# Mutating a minibinder against a DUF2971 protein

The target is a DUF2971 domain-containing protein from Pseudomonadota.

Target sequence: MEVMLSIKPTMLYRTMDFSRFVQIFENEELYFVNPSVWDDPYEERIKHSKNHALFAQCWCQLGISDAMWRIYSQNGMGVRISTTKEKLESALKSLAKEKNYKYRVRKVVYKSQKKFEIEAAKIAKELSQDFNIHRAVDMLYLKRDAFRHESEWRATLFFPNEKDIGGAKAIKLPIDPHSFIDRILLDPRAPDELVDAFKFYFKNKVKFRGEVVRSQLYKAPRQLKVEYDDISIEDL

Starting binder sequence: SKKKMDKIFDKLVKVIIIYQDDPDKAIKILEDLKKNPDLSPKLKKKIDSLIEYLKKGQDPEFQKALVINIYNVWKEFEKKKQ

Modelled complex:
């Protein structure tokens, strides 16, 4: 029996406010920031001289998440985009040819507080004995179990040679939004007027060929009838 | 013309991008847009409303109203180009 390999791509999702989403289409780029600007101080659990050479962007593996809307779309105006690991890696690879950085797109590993501290201490000891930026980047892929609900994938880029940073505090990754973005969802709480306004923008300015819809996560179901049911899981 | 329309829309989109970070610059963009002689008094009045939304700060209801009304201004301009 010949085994057919699955070619199902690894889907990655990112929820953001409306302004940042519009910026992606208008500027045709993604932003990678230094983790030092993030709220969780454990992102810099190990202090070393190359922290400024590391840049990252966070994605989620979960395609349906009430929590992501509540965290990243608090005002009800957020947008979720989808892409694939492969598309993100392709964009990173293309820019790396010009900018001399290394990159990684990997799942975050979640540890108990105790196991996290043990692994962090091990990494810190190794870096003290023989500094290796690839090993320093490994710390960006460890988080405490309290954050497991994020189901995070992290894209990092890092500069082995500091001169290639050029003083940048963020790295702009060029993308073609029309080929990079697979689907666009609007916040399930967005009022009809905002949905109409947003669709008008996509019809007349962006001309995005994919579907732009409001998430139906909170849509009231039609009542079930004895004879048939028209609720669909893909509408979520 | 199409090029003139693109410039007007680009200014409105710029407001969407920056209004949270730099509301004063967003207001200046809208004030400059009001100087366009092709805008009707009705459209200028709508731009005044956008400026007032920006002056009301970061209240989410006013932010939603700002975005909705930027696109409504743009829709009105599109009707006039035939």
């Amino acid at each position: 029996m010949e085994v057919m390999l699955s070619i199902k791509p690894t889907m990655l999702y990112r929820t953001m406010d409306f302004s940042r989403f519009v910026q992606i289409f208008e500027n045709e780029e993604l932003y990678f920031v230094n983790p030092s600007v993030w709220d969780d101080p454990y992102e810099e659990r190990i202090k070393h001289s190359k922290n400024h050479a590391l840049f990252a962007q966070c994605w989620c593996q979960l395609g349906i998440s009430d929590a992501m809307w509540r965290i990243y779309s608090q005002n009800g105006m957020g947008v979720r985009i989808s892409t694939t690991k492969e598309k993100l890696e392709s964009a990173l690879k293309s820019l790396a040819k010009e900018k001399n950085y290394k990159y990684r797109v990997r799942k975050v590993v979640y540890k108990s507080q105790k196991k996290f501290e043990i692994e962090a201490a091990k990494i810190a000891k190794e870096l003290s004995q023989d500094f290796n930026i690839h090993r320093a980047v490994d710390m960006l892929y460890l988080k405490r179990d309290a954050f497991r609900h994020e189901s995070e994938w992290r894209a990092t880029l890092f500069f082995p040679n500091e001169k290639d940073i050029g003083g940048a505090k963020a790295i702009k990754l060029p993308i073609d939004p029309h080929s990079f973005i697979d689907r666009i969802l609007l916040d399930p709480r967005a009022p009809d007027e905002l949905v109409d306004a947003f669709k008008f923008y996509f019809k007349n300015k962006v001309k995005f060929r994919g579907e732009v819809v409001r998430s139906q996560l909170y849509k009231a179901p039609r009542q079930l009838k004895v004879e048939y049911d028209d609720i669909s899981i893909e509408d979520l | 013309s199409k090029k003139k329309m693109d410039k007007i829309f680009d200014k409105l989109v710029k407001v969407i991008i920056i209004y949270q970070d730099d509301p004063d610059k967003a207001i200046k963009i809208l004030e400059d847009l009001k100087k366009n002689p092709d805008l009707s008094p009705k459209l200028k009045k709508k731009i005044d409303s956008l400026i007032e939304y920006l002056k009301k700060g970061q209240d989410p209801e006013f932010q939603k109203a700002l975005v909705i009304n930027i696109y409504n201004v743009w829709k009105e301009f599109e009707k006039k180009k035939q």

Every structure and effect reported here is a computed prediction, not a measurement.

## Isoleucine 17 to histidine, tyrosine 71 to tryptophan

Problem: How does the starting binder respond to a polar ring in helix 1 and a larger ring in helix 4?

Solution: The mutant is predicted to bind more weakly, so the starting design remains the incumbent. Binder Ile17 touches target Val22, Gln23 and Glu26, whereas histidine keeps only Gln23. Binder Trp71 meets the same target residues as tyrosine: Phe18, Ala197 and Tyr201. Looser packing by helix 1 may explain the loss.

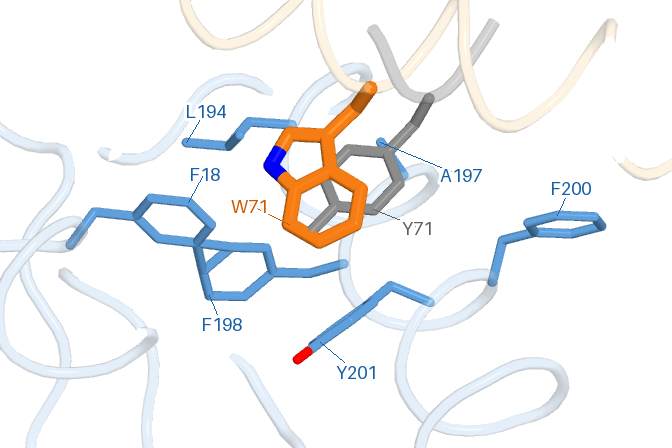
Tyrosine 71 to tryptophan, with the old side chain gray, the new one orange, and target residues including Phe18, Ala197 and Tyr201 blue. Each close-up shows one of several predicted models, with close polar atoms joined by dashes; only those that persist from model to model count as bonds in the text.

## Isoleucine 16 to glycine, glutamine 63 to isoleucine

Problem: What follows when one binder side chain is removed and another becomes hydrophobic?

Solution: The pair is predicted to be very damaging. Binder Ile16 normally rests against target Phe18 and Val22, while Gln63 only grazes target Asn75 and Met77. The mutant cannot be placed reliably. Glycine offers no side-chain packing and tends to destabilize helices, making it a plausible cause.

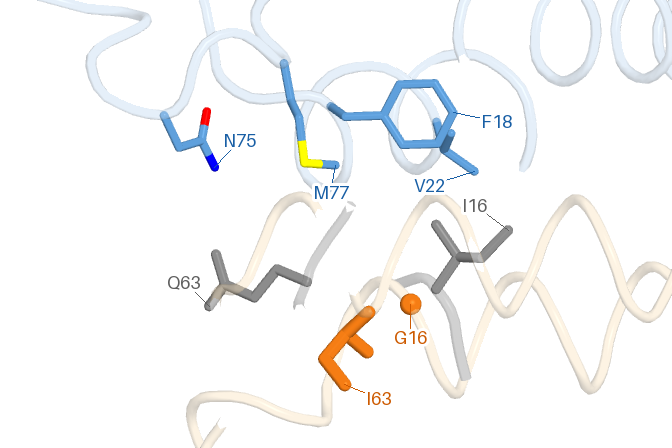
Isoleucine 16 to glycine and glutamine 63 to isoleucine, overlaid on the incumbent's pose beside target Phe18, Val22, Asn75 and Met77.

## Valine 67 to leucine, isoleucine 70 to methionine

Problem: What does longer hydrophobic reach do for the binder's helix 4?

Solution: This mutant is predicted to bind much more tightly and becomes the incumbent. Binder Val67 touches target Phe18, Met77 and Leu194; leucine keeps the first two and trades Leu194 for Ala197, Phe198 and Tyr201. Binder Ile70 has no stable partner, but methionine reaches target Phe200 and Tyr201. Both probably fill space against this aromatic surface, although their contributions cannot be separated.

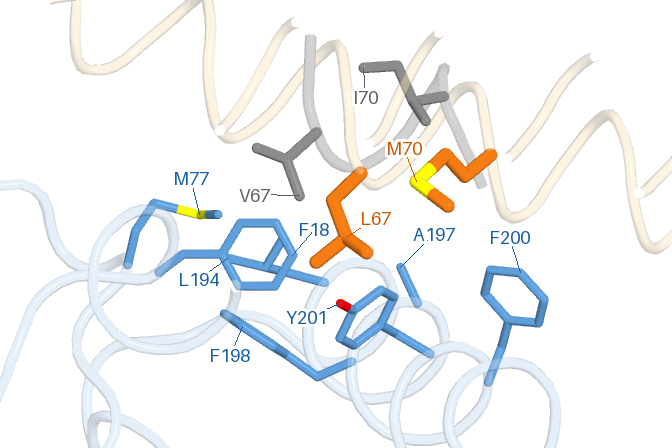
Valine 67 to leucine and isoleucine 70 to methionine among target Phe18, Phe198, Phe200 and Tyr201.

## Isoleucine 16 to tyrosine, isoleucine 17 to asparagine

Problem: How do a ring and an amide compare with the binder's adjacent isoleucines?

Solution: Much weaker binding is predicted. Together, the isoleucines cover target Phe18, Ser19, Val22, Gln23 and Glu26. Tyrosine may crowd this patch while asparagine offers too little nonpolar surface, but there is no dependable model of the complex to confirm either idea.

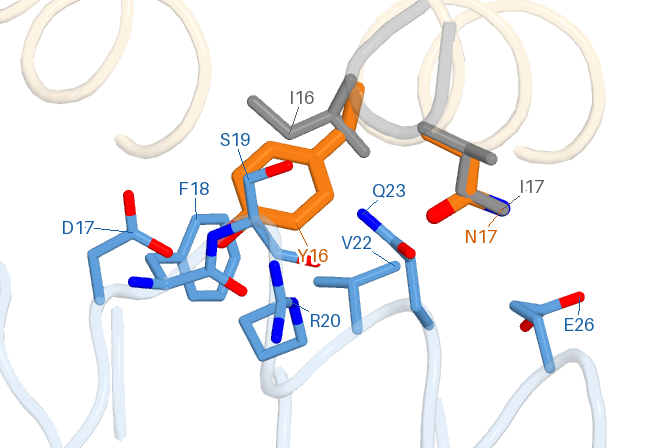
Isoleucine 16 to tyrosine and isoleucine 17 to asparagine, overlaid on the incumbent's pose near target Phe18, Val22 and Gln23.

## Isoleucine 16 to arginine, leucine 67 to serine

Problem: What happens when the binder takes a charge and a hydroxyl at these positions?

Solution: The mutations are predicted to be severely damaging. In the incumbent, both residues touch target Phe18. The mutant's placement is uncertain, but burying polar groups against that ring would probably cost them their hydration with little in return.

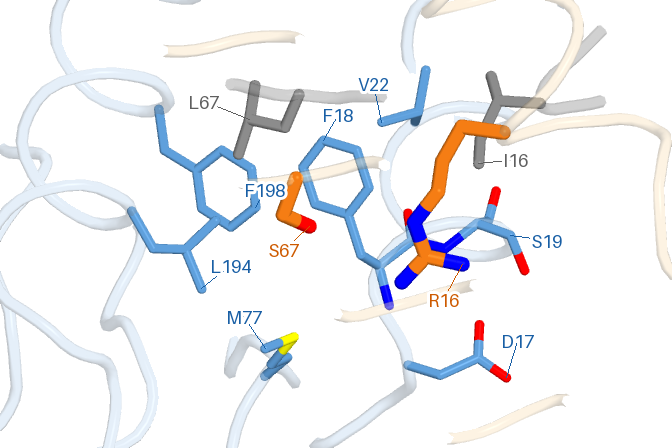
Leucine 67 to serine and isoleucine 16 to arginine near target Phe18, Val22 and Phe198.

## Isoleucine 68 to tryptophan, methionine 70 to valine

Problem: What comes of redistributing bulk along the binder's helix 4?

Solution: The mutant is predicted to bind far more weakly. Binder Ile68 only brushes target Glu193 and Ala197, while tryptophan lies against target Pro191, Glu193 and Leu194. However, binder Val70 loses methionine's contacts with target Phe200 and Tyr201. The added packing apparently cannot replace that reach.

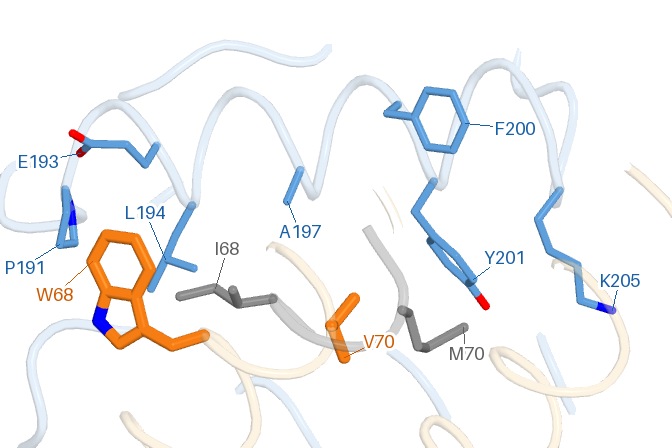
Isoleucine 68 to tryptophan and methionine 70 to valine with target Pro191, Leu194, Phe200 and Tyr201.

## Glutamine 20 to serine, methionine 70 to glycine

Problem: How does the binder fare with two smaller residues?

Solution: Shrinking them is predicted to be highly damaging, and no reliable bound arrangement emerges. Binder Gln20 only skims target Asp17 and Ser19 in the incumbent. The likelier cause is glycine, which removes the side chain covering target Phe200 and Tyr201 and may loosen the helix.

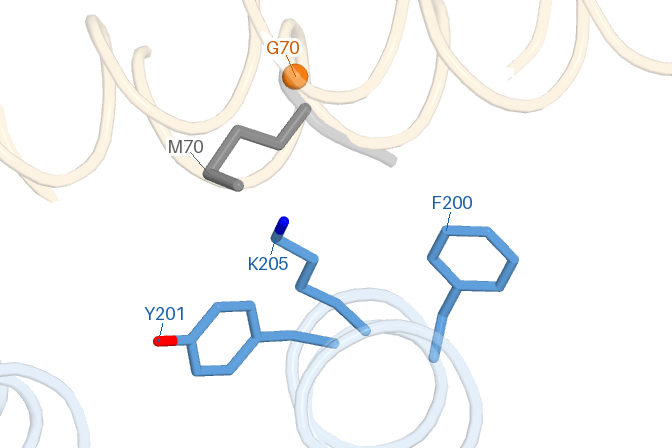
Methionine 70 to glycine beside target Phe200, Tyr201 and Lys205.

## Leucine 67 to isoleucine, tyrosine 71 to isoleucine

Problem: Does isoleucine suit these successive turns of the binder's helix?

Solution: Binding is predicted to be much weaker. Binder Ile67 keeps target Phe18 and Phe198 but loses Met77, Ala197 and Tyr201. Binder Ile71 keeps target Ala197 and trades Asp196 and Phe200 for Tyr201. Both remain hydrophobic, so shape seems to matter: isoleucine branches closer to the backbone than leucine and lacks tyrosine's broad face.

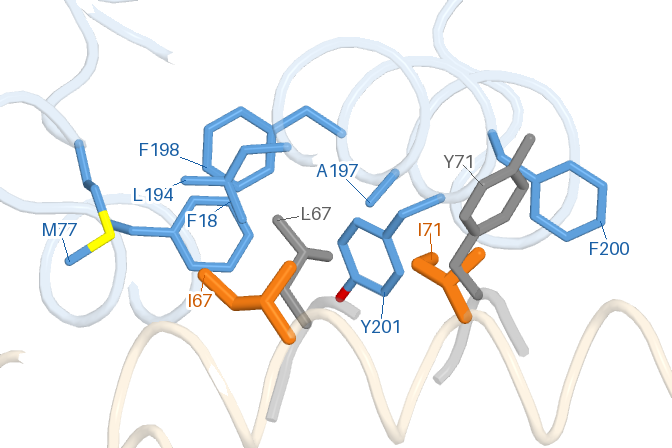
Leucine 67 to isoleucine and tyrosine 71 to isoleucine with target Phe18, Ala197, Phe198 and Tyr201.

## Lysine 64 to arginine, lysine 81 to alanine

Problem: What is the effect of replacing these two binder lysines?

Solution: The change is predicted to be damaging. Binder Arg64 retains lysine's contacts with target Met77 and Leu194 and adds Pro191, while position 81 has no lasting contact either way. These local changes do not explain the result, though packing is lost elsewhere, including binder Met70 against target Phe200.

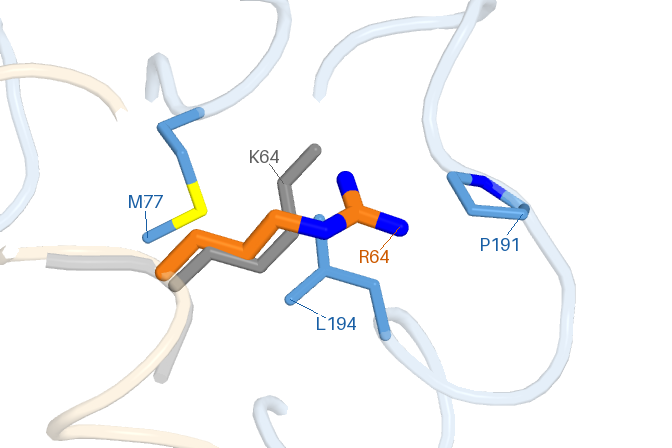
Lysine 64 to arginine beside target Met77, Pro191 and Leu194.

## Proline 60 to leucine, tryptophan 74 to valine

Problem: How do branched side chains perform in place of two binder rings?

Solution: This mutant is predicted to bind far more weakly. Binder Leu60 touches target Asn75, as proline does. Binder Val74 keeps target Phe200 but loses tryptophan's contact with Asn204. Reduced coverage there is a reasonable explanation, although removing proline could also alter the backbone.

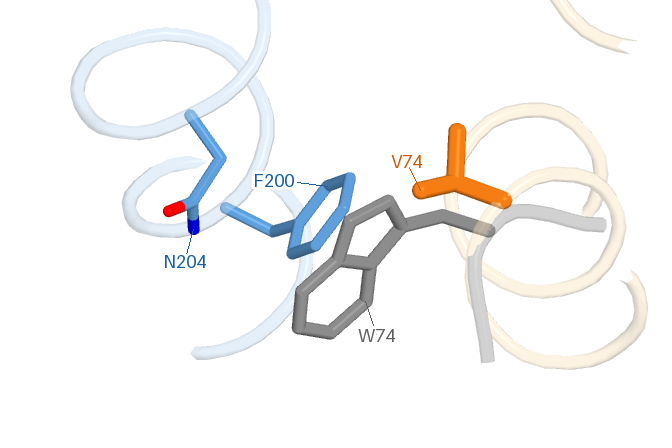
Tryptophan 74 to valine beside target Phe200 and Asn204.

## Isoleucine 16 to leucine, lysine 64 to glycine

Problem: What results from pairing an isomer swap with a glycine in the binder?

Solution: The combination is predicted to be very damaging. Binder Leu16 preserves contact with target Phe18, Ser19 and Val22, including the backbone hydrogen bond to Ser19. Binder Gly64 scarcely reaches target Met77 and Leu194, suggesting that lysine's long carbon chain supplies useful packing. Leucine may still share the blame.

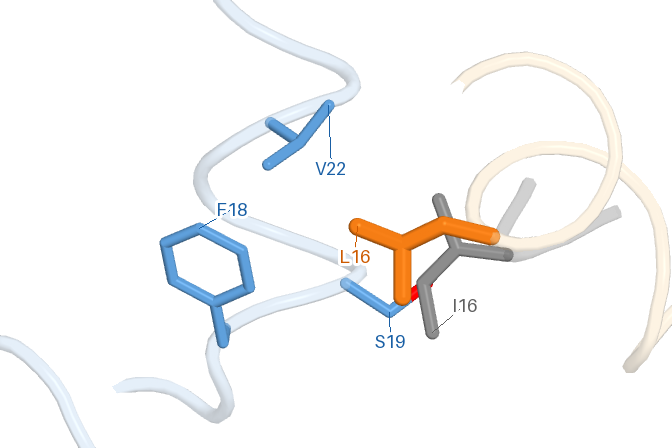
Isoleucine 16 to leucine with target Phe18, Ser19 and Val22.

## Glutamine 20 to valine, lysine 64 to valine

Problem: How does valine compare with two long, polar binder residues?

Solution: Far weaker binding is predicted, and the mutant has no trustworthy placement. Binder Gln20 has little contact to lose, whereas Lys64 lies along target Met77 and Leu194. Valine may be too short there, and it is less favorable in helices than either original residue.

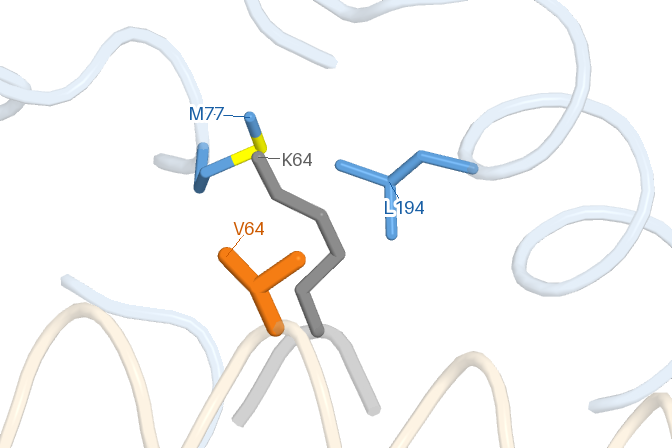
Lysine 64 to valine near target Met77 and Leu194.

## Phenylalanine 9 to methionine, isoleucine 16 to lysine

Problem: What do two flexible side chains, one charged, do in the binder's helix 1?

Solution: They are predicted to be strongly damaging. Binder Phe9 normally meets target Phe200 and Lys205, and Ile16 sits against target Phe18, Ser19 and Val22. A charge probably suits that largely nonpolar second site poorly, but the modelled complex is too uncertain to reveal new contacts.

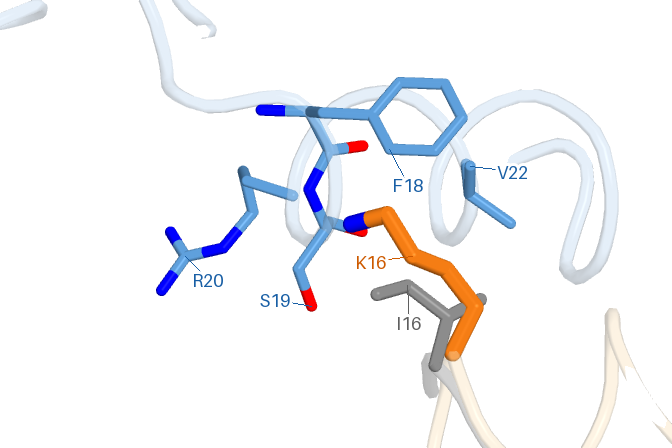
Isoleucine 16 to lysine, overlaid on the incumbent's pose near target Phe18, Ser19, Arg20 and Val22.

## Glutamine 63 to threonine, leucine 67 to phenylalanine

Problem: How does the binder respond to a shorter polar residue and a larger hydrophobic one?

Solution: It is predicted to bind much more weakly. Binder Thr63 still touches target Met77 but loses glutamine's hydrogen bond to target Asp17. Binder Phe67 keeps most of leucine's partners, exchanging target Met77 for Leu194. The missing bond, the ring's bulk or both could be responsible.

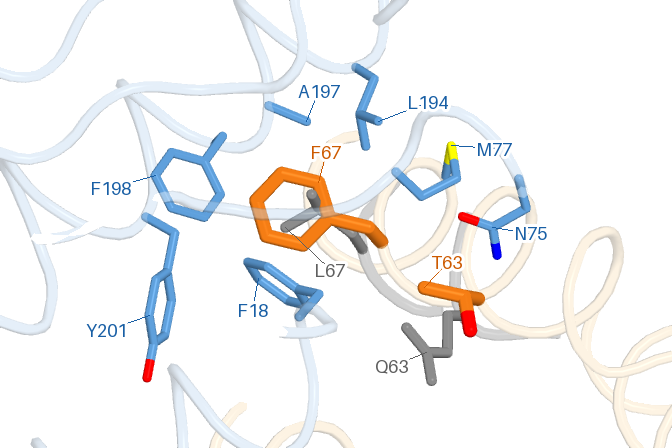
Leucine 67 to phenylalanine and glutamine 63 to threonine among target Phe18, Met77, Leu194 and Phe198.

## Valine 13 to asparagine, lysine 64 to arginine

Problem: What happens when binder Arg64 is paired with an amide at position 13?

Solution: The pair is predicted to be advantageous, and this mutant becomes the incumbent. Where binder Val13 simply touches target Glu26, asparagine forms hydrogen bonds to target Glu26 and Tyr201. Binder Arg64 keeps target Met77 and Leu194, adding Pro191 and a hydrogen bond to Asn75. Because arginine fares worse alongside binder Ala81, the polar match at position 13 may matter, but neither mutation is tested alone.

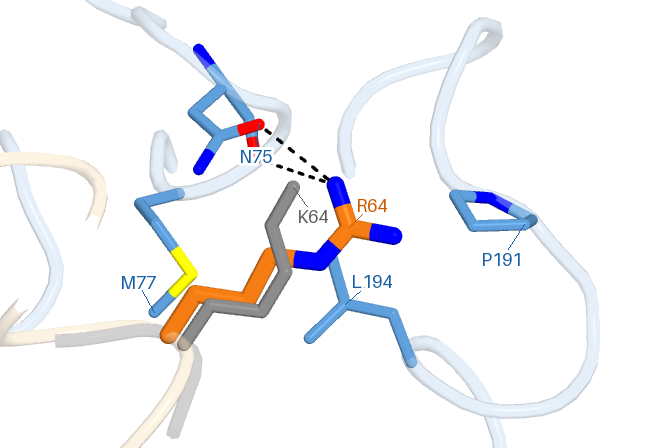
Lysine 64 to arginine with target Asn75, Met77, Pro191 and Leu194.

## Isoleucine 16 to valine, lysine 80 to arginine

Problem: How do two conservative mutations affect the new incumbent?

Solution: Weaker binding is predicted. Binder Val16 keeps isoleucine's contacts with target Phe18, Ser19 and Val22, and position 80 has no steady partner before or after. The smaller valine may subtly shift the fit, since binder Ile17 loses target Val22 and binder Met70 loses target Phe200.

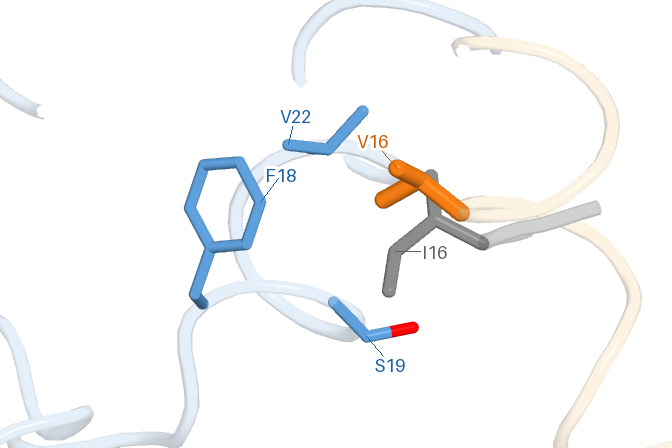
Isoleucine 16 to valine beside target Phe18, Ser19 and Val22.

## Phenylalanine 9 to tyrosine, leucine 67 to methionine

Problem: What follows from giving the binder an extra hydroxyl and an unbranched side chain?

Solution: The mutations are predicted to be very damaging. Binder Tyr9 keeps target Lys205 but moves from Phe200 to Tyr201. Binder Met67 retains leucine's partners, target Phe18, Ala197, Phe198 and Tyr201. Meanwhile, binder Met70 loses target Phe200 and Lys205, so poorer coverage of Phe200 may contribute.

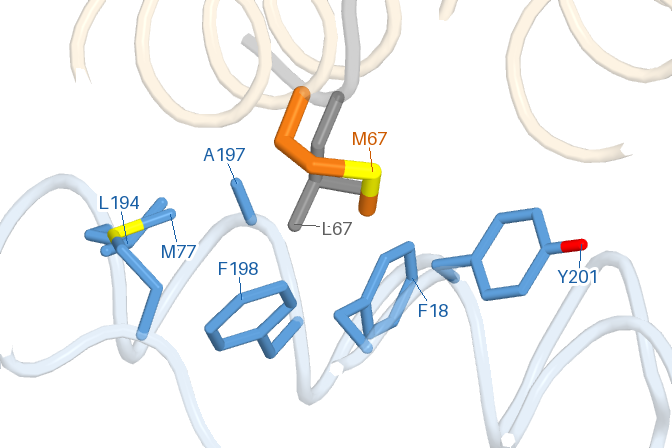
Leucine 67 to methionine among target Phe18, Ala197, Phe198 and Tyr201.

## The final design and what this target wants

The best design carries valine 13 to asparagine, lysine 64 to arginine, valine 67 to leucine and isoleucine 70 to methionine. It is predicted to bind far more tightly than the start, with a confidently modelled interface.

Final binder sequence: SKKKMDKIFDKLNKVIIIYQDDPDKAIKILEDLKKNPDLSPKLKKKIDSLIEYLKKGQDPEFQRALLINMYNVWKEFEKKKQ

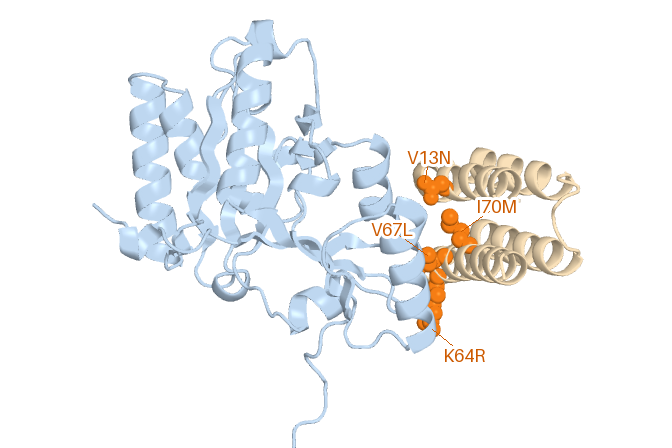
The final complex, with the target pale blue, the binder pale orange and the side chains that differ from the start as orange spheres.

The predictions favor a closely fitted hydrophobic center. Binder Ile16 and Leu67 share target Phe18, with Leu67 also reaching target Ala197, Phe198 and Tyr201, and binder Ile17 covering target Val22. The binder's long Met70 and aromatic Phe9, Tyr71 and Trp74 surround target Phe200.

Around that center, they favor polar side chains that reach a hydrogen-bonding partner: binder Asn13 for target Glu26 and Tyr201, Gln20 and Gln63 for target Asp17, and Arg64 for target Asn75.

They disfavor charge, glycine or a large ring at binder position 16, short residues at 64, 70 and 74, and even similar hydrophobic replacements for Ile16 or Leu67. Because every mutant carries a pair of mutations, each single-position preference remains an inference.